# Mutating a nanobody against an AlpA family regulator

The target is a bacterial AlpA family transcriptional regulator: MTDTFLRLPKVKQRTGFGRSQIYLLIKQGKFPKQIHIGPNSVAWLDSEVSEWMKERIRLSRNNDTLGQG

The starting nanobody, numbered sequentially rather than by an antibody scheme: ELQLVESGGGLVQAGGSLTVSCAASGFTFSNSALGWSRQAPGKERELVAAISGSGDTLYADTVKGRFTISRDNAKNTLYLQMNSLKPEDTAMYYCAKLEVRFSDQKDYWGQGTQVTVSG

In silico complex, binder last:
Amino acid sequence: MTDTFLRLPKVKQRTGFGRSQIYLLIKQGKFPKQIHIGPNSVAWLDSEVSEWMKERIRLSRNNDTLGQG
Amino acid sequence: ELQLVESGGGLVQAGGSLTVSCAASGFTFSNSALGWSRQAPGKERELVAAISGSGDTLYADTVKGRFTISRDNAKNTLYLQMNSLKPEDTAMYYCAKLEVRFSDQKDYWGQGTQVTVSG
Repeated sequence: MTDTFLRLPKVKQRTGFGRSQIYLLIKQGKFPKQIHIGPNSVAWLDSEVSEWMKERIRLSRNNDTLGQG
Repeated sequence: ELQLVESGGGLVQAGGSLTVSCAASGFTFSNSALGWSRQAPGKERELVAAISGSGDTLYADTVKGRFTISRDNAKNTLYLQMNSLKPEDTAMYYCAKLEVRFSDQKDYWGQGTQVTVSG
């Protein structure tokens, strides 16, 4: 995957989360931290968001057999 | 051992140009996100430019259009070309390796190189 900088709208599209949820997860250490570039400008590395998403998919798939019932 | 060594700073007149360099070692340079931060006396440090491993760039609004970040993966060297320099660009410029997990320490690797713009 090409490693690019993502702004918040793209991060929301990639994750399906809203702004408040993303920042809550960052505060909890459960989402990649943003890069600050300027007083009101933030970005994320696509590679870090993507690795986070792959881990969530992996954890979800490990739980599928426990969901039978 | 991770090392980032800045060089190329100096005194330049307002409106002039200067390029600073950062020699990097101790990590896989070609896939790392890198940046330039600066700190003027009495001010907080600010990231002014960043470049991803694939070459995508970000700039602070205060330098956009005047500064250009670039990388030479064959030489493990990061550059910042500064054009149309202003007295407010006067600062110590630091090279940084950007990582989400522990960027607070690694973002300040190196001693910095002083850029002074006389008006």

All structures and binding outcomes here are computed, not measured.

## S to M at position 52 and T to W at position 57

Problem: Binder S52 hydrogen-bonds to the target's D3 backbone and rests against its F5, which binder T57 grazes. What is the verdict on mutating both?

Solution: Strongly detrimental to predicted binding, so the starting design remains the baseline. No reliable bound structure emerges. The larger side chains may crowd F5, but neither can be blamed individually.

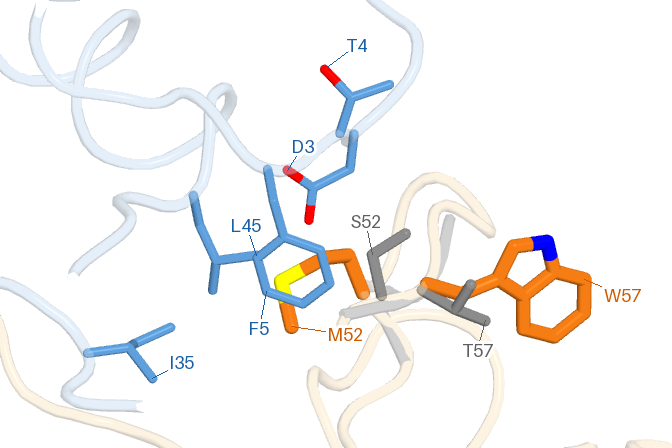
S to M at position 52 and T to W at position 57, overlaid on the baseline near target D3 and F5, with old side chains gray, new ones orange and target residues blue. Here and below, any dashes link polar atoms that lie close in one sampled model; only those that persist from model to model count as bonds in the text.

## I to K at position 51

Problem: Binder I51 only brushes target F5. Would lysine likely compromise the binder's hold?

Solution: Yes, the predicted hold weakens, and I51 stays. Lysine makes the same marginal contact, so the contacts do not explain the loss.

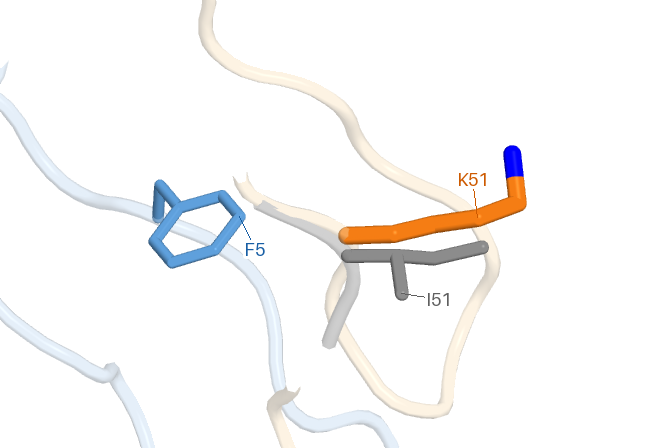
I to K at position 51, beside target F5.

## T to P at position 57 and V to D at position 100

Problem: Binder T57 grazes target F5, while V100 lies against target P32, K33 and E48 and hydrogen-bonds to E48 through its backbone. Does this variant lose or gain affinity?

Solution: It loses much predicted affinity and is dropped, with no dependable placement on the target. Proline may distort the binder's backbone, or aspartate may repel E48.

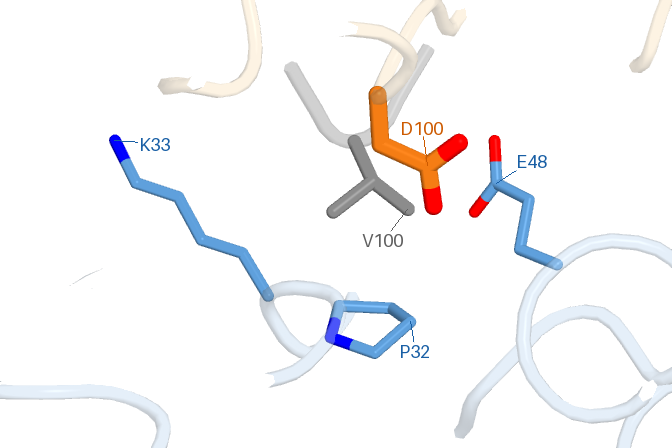
V to D at position 100, overlaid on the baseline near target P32, K33 and E48.

## S to N at position 54

Problem: Binder S54 touches target T2 and D3 and hydrogen-bonds to the D3 backbone. Is the asparagine variant worse at binding than the baseline?

Solution: Yes, it is predicted to be worse, so serine stays. The same contacts survive, leaving the cause unclear.

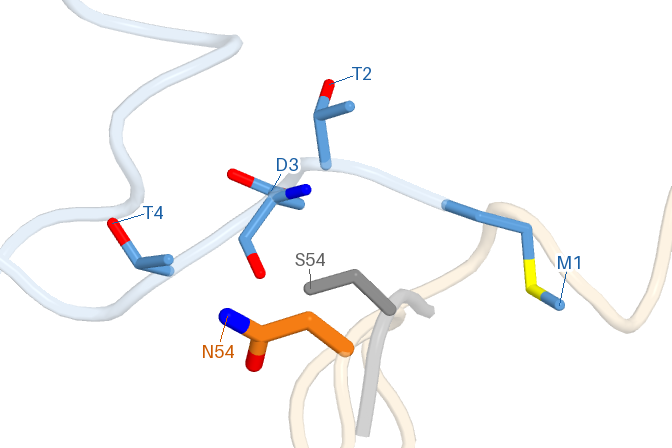
S to N at position 54, beside target T2 and D3.

## L to F at position 58

Problem: Binder L58 nestles among target F5, I37 and A43. What is the verdict on phenylalanine?

Solution: Highly detrimental in the prediction, and discarded. The binder has no convincing docked arrangement, perhaps because a rigid ring fits this hydrophobic patch less well than leucine does.

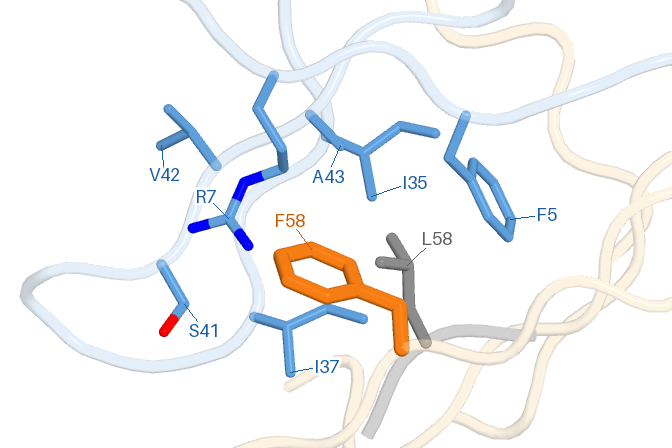
L to F at position 58, among target F5, I37 and A43.

## Y to F at position 59

Problem: Binder Y59 skims target I37. Would removing its hydroxyl loosen the hold?

Solution: Unlikely; the modelled hold is about the same, and the baseline stands. Phenylalanine also skims I37, suggesting that the hydroxyl contributes little.

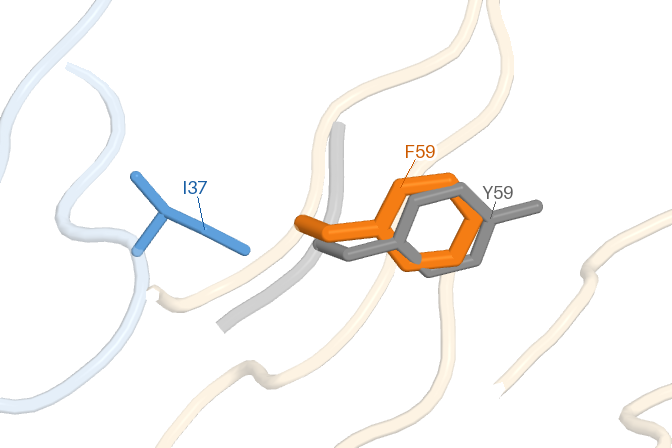
Y to F at position 59, beside target I37.

## L to A at position 58

Problem: Binder L58 contacts target F5, I37 and A43. Does shortening it to alanine lose or gain affinity?

Solution: Predicted affinity falls steeply, so leucine stays. No trustworthy complex results, probably because a lone methyl group cannot span those three nonpolar residues.

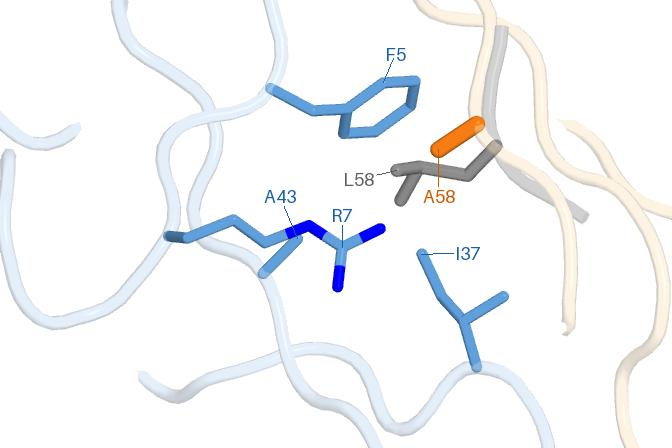
L to A at position 58, among target F5, I37 and A43.

## L to Y at position 58

Problem: Tyrosine replaces binder L58 against target F5, I37 and A43. Is this variant worse at binding than the baseline?

Solution: Yes, it is computed to be far worse and is set aside. Its placement is uncertain; a bulky ring with a polar tip plausibly suits this patch poorly.

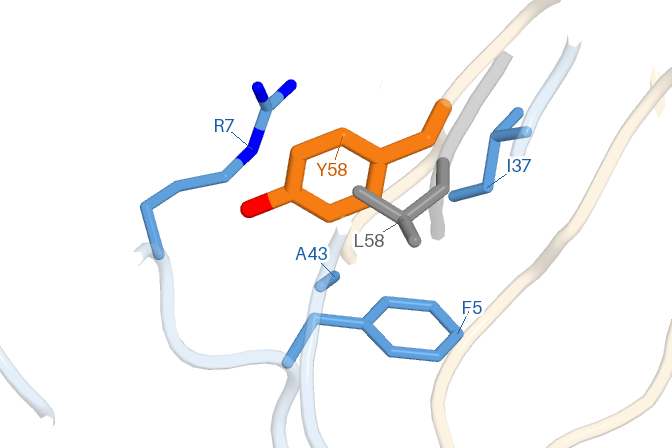
L to Y at position 58, near target F5, R7, I37 and A43.

## S to T at position 52

Problem: Binder S52 hydrogen-bonds to the target's D3 backbone and touches its F5. What is the verdict on threonine?

Solution: Beneficial for predicted binding, and this becomes the baseline. T52 keeps both interactions and adds packing against target D3 and T4, although binder D56 stops packing against F5, and binder V100 against target E48. The extra methyl probably fills space while the hydroxyl preserves the bond.

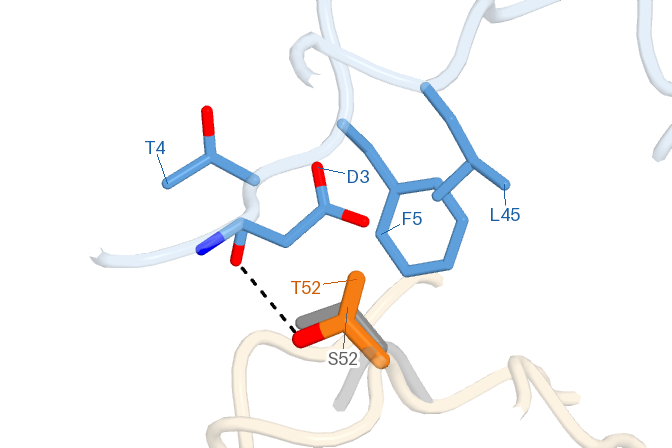
S to T at position 52, beside target D3, T4 and F5.

## S to L at position 54

Problem: Binder S54 now touches target T2 and hydrogen-bonds to the D3 backbone. Would leucine compromise the hold?

Solution: Yes, severely in the prediction, so serine remains. Leucine lies against T2 and D3, but its side chain cannot form the hydrogen bond. Since asparagine keeps that bond and still does worse, small size probably matters too.

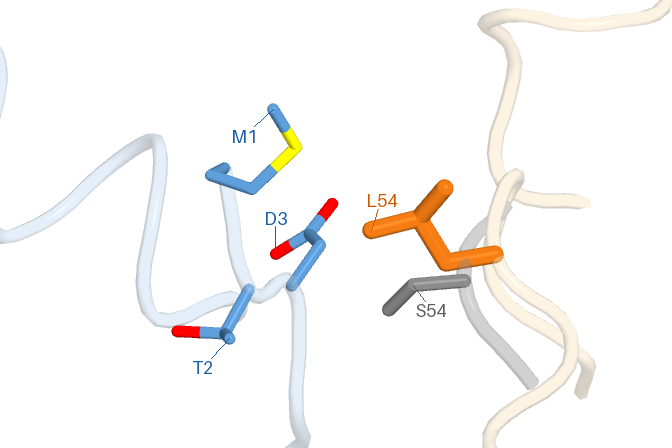
S to L at position 54, beside target M1, T2 and D3.

## R to K at position 101

Problem: Binder R101 contacts target P32, packs and forms a salt bridge with E48, and shares a backbone hydrogen bond with K33. Does lysine lose or gain affinity?

Solution: Neither, as computed, and arginine is retained. Lysine merely brushes target E51, so the contacts do not explain the even result.

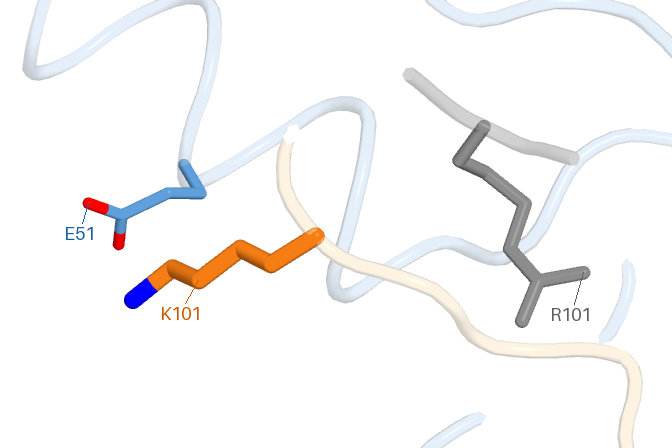
R to K at position 101 near target E51, with the old binder overlaid on the new pose.

## L to F at position 58 and F to N at position 102

Problem: Binder L58 sits against target F5, I37 and A43, while binder F102 grazes target E48. Is this double variant worse at binding?

Solution: Yes, far worse by prediction, and it is dropped. No clear binding mode appears. Phenylalanine at 58 is already damaging alone and could account for this, leaving the effect of N102 unknown.

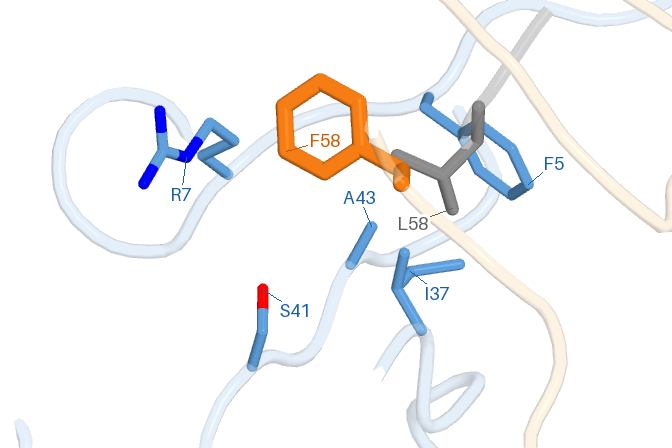
L to F at position 58, near target F5, I37 and A43.

## V to S at position 100

Problem: In the current baseline, binder V100 leans on target I35. What is the verdict on serine?

Solution: Beneficial in the prediction, so S100 joins T52 in the baseline. Serine hydrogen-bonds to target E48, and neighboring binder R101 gains packing against target K33. A small, neutral hydrogen-bond donor seems well suited to that carboxylate.

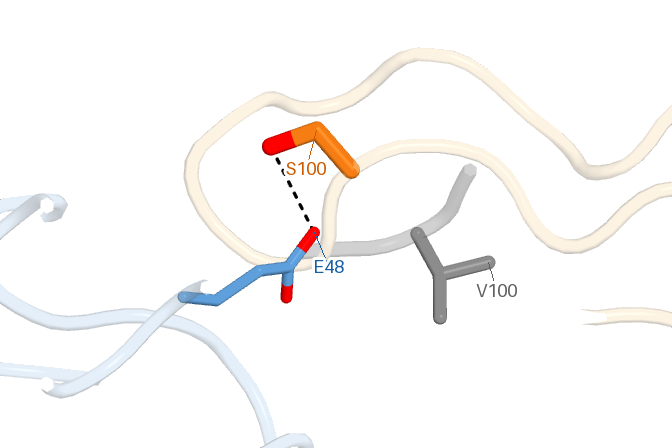
V to S at position 100 near target E48, with the old binder overlaid on the new pose.

## A to I at position 50 and L to Y at position 58

Problem: Binder A50 and L58 both touch target F5, and L58 also reaches I37 and A43. Would these mutations compromise the hold?

Solution: Yes, the expected hold weakens greatly, and neither is kept. The complex cannot be modelled reliably. Tyrosine at 58 may suffice to explain this, given its effect alone.

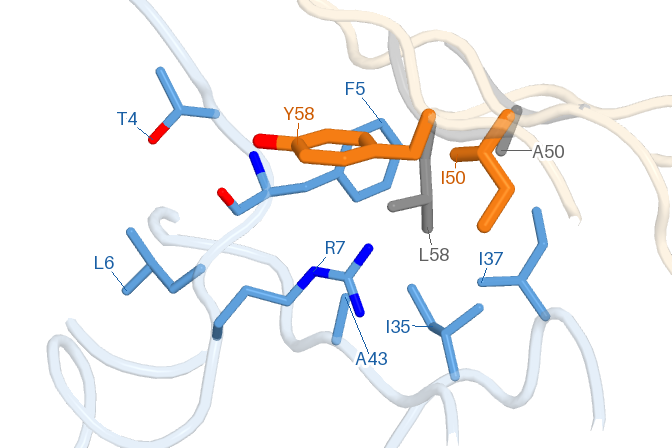
A to I at position 50 and L to Y at position 58, overlaid on the baseline near target F5, I37 and A43.

## A to V at position 33 and S to R at position 103

Problem: Binder A33 touches target L45, while binder S103 has no lasting partner. Does this variant lose or gain affinity?

Solution: It gains predicted affinity, and both mutations enter the baseline. V33 reaches target F5 as well as L45, and binder L47 gains a backbone hydrogen bond with target G38. R103 finds no consistent contact. Fuller hydrophobic packing is a plausible cause, but neither mutation is tested alone.

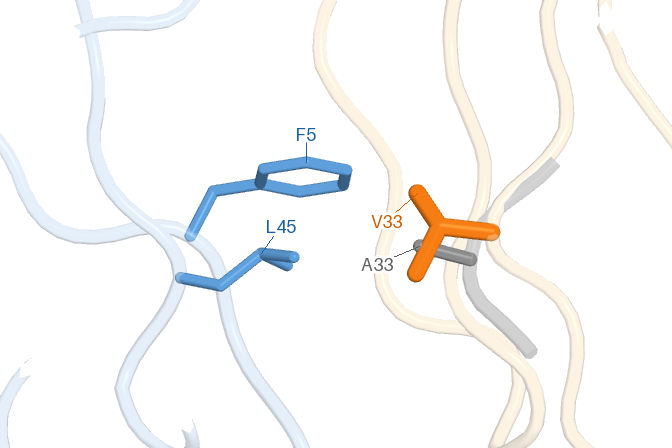
A to V at position 33, beside target F5 and L45.

## A to F at position 50 and T to S at position 57

Problem: Binder A50 rests on target F5, which binder T57 skims. Is this variant worse at binding than the baseline?

Solution: Yes, it is predicted to be worse and is discarded. F50 adds target I37 to its contacts, S57 still skims F5, and binder L98 meets target I35. However, binder L47 loses its bond to target G38, and binder R101 its packing against I35. The ring may shift the interface, though serine could contribute.

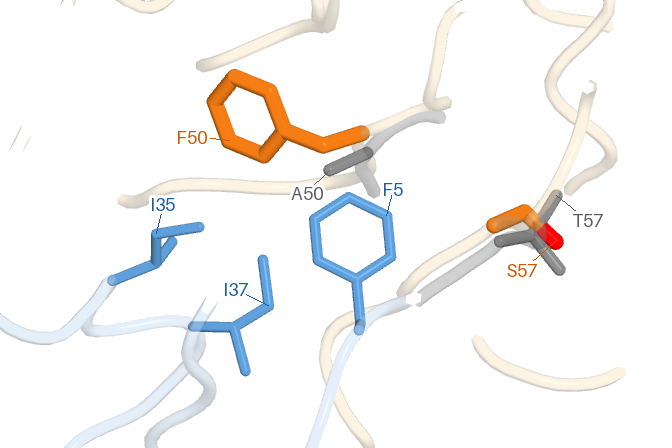
A to F at position 50 and T to S at position 57, near target F5, I35 and I37.

## Y to R at position 59

Problem: Binder Y59 lightly touches target I37. What is the verdict on arginine?

Solution: Neutral for predicted binding, so tyrosine stays. R59 grazes target R7 and I37, and binder K64 comes near the like-charged R7. Position 59 seems peripheral enough to tolerate different chemistries.

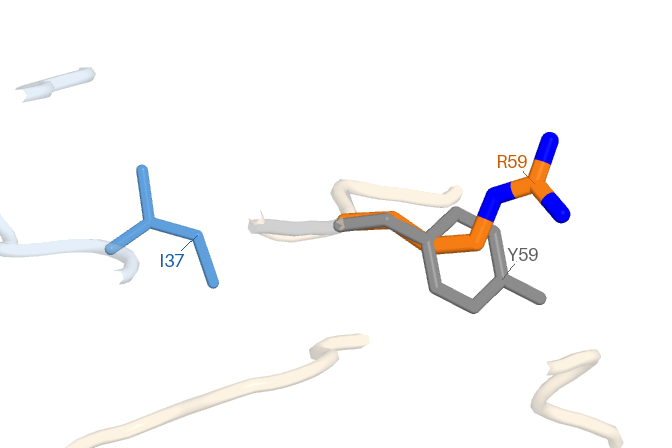
Y to R at position 59, beside target I37.

## L to A at position 58 and F to Y at position 102

Problem: Binder L58 covers target F5, I37 and A43, and binder F102 now lies against target P32, E48, E51 and W52. Would these mutations loosen the hold?

Solution: Yes, the modelled hold is far weaker, and the baseline stands. A58 retains only F5, while Y102 touches just target F31 and P32. Both sites lose packing, although alanine's earlier result suggests it could cause the drop alone.

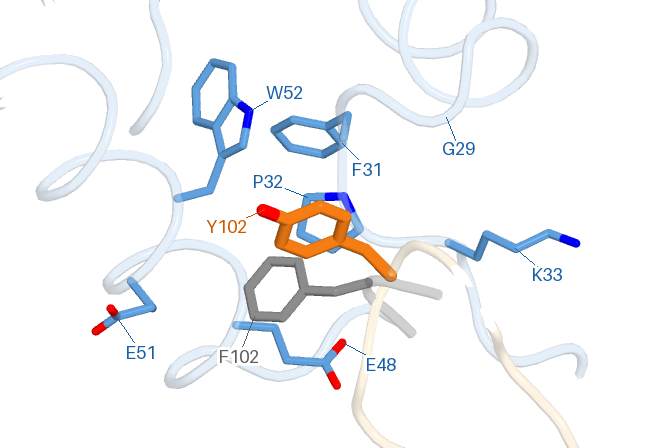
F to Y at position 102, near target F31, P32, E48, E51 and W52.

## T to A at position 57

Problem: Binder T57 brushes target F5. Does alanine lose or gain affinity?

Solution: Neither gain nor loss is predicted, and threonine stays. Alanine brushes F5 too, suggesting that threonine's hydroxyl and branching add little here.

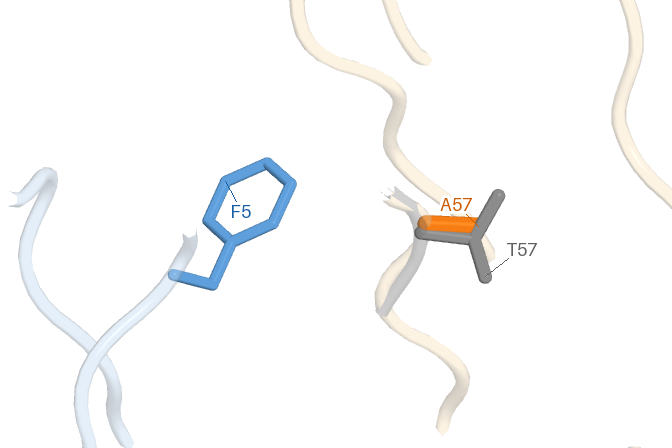
T to A at position 57, beside target F5.

## What the target wants from a binder

The best design carries V33, T52, S100 and R103. It has a confidently modelled interface and far better predicted binding than the start.

Its sequence: ELQLVESGGGLVQAGGSLTVSCAASGFTFSNSVLGWSRQAPGKERELVAAITGSGDTLYADTVKGRFTISRDNAKNTLYLQMNSLKPEDTAMYYCAKLESRFRDQKDYWGQGTQVTVSG

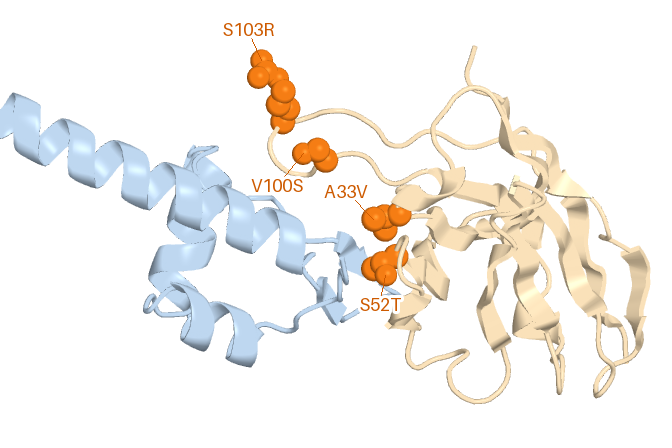
The final complex, with the target pale blue, the binder pale orange and the mutated side chains as orange spheres.

The predictions favor closely fitted hydrophobic side chains around target F5, I37, A43 and L45. Leucine at binder position 58 is the clearest preference, with alanine, phenylalanine and tyrosine all far poorer. Binder V33, L47, A50 and A60 complete this surface.

Along the target's N-terminal backbone, they favor small hydroxyl-bearing residues, threonine at binder position 52 and serine at 54, while binder D56 hydrogen-bonds to the backbone of target F5. In CDR3, serine at 100 is preferred as a partner for target E48. Nearby, binder F102 covers target P32, E48, E51 and W52, and binder D104 forms a salt bridge with target K33.

Binder position 101 accepts arginine or lysine, and the single mutations at 57 and 59 change little. The predictions argue against replacing L58, enlarging S54 or putting lysine at 51. Bulk at 50 or 52 and aspartate at 100 also look unfavorable, though that evidence comes only from paired mutations.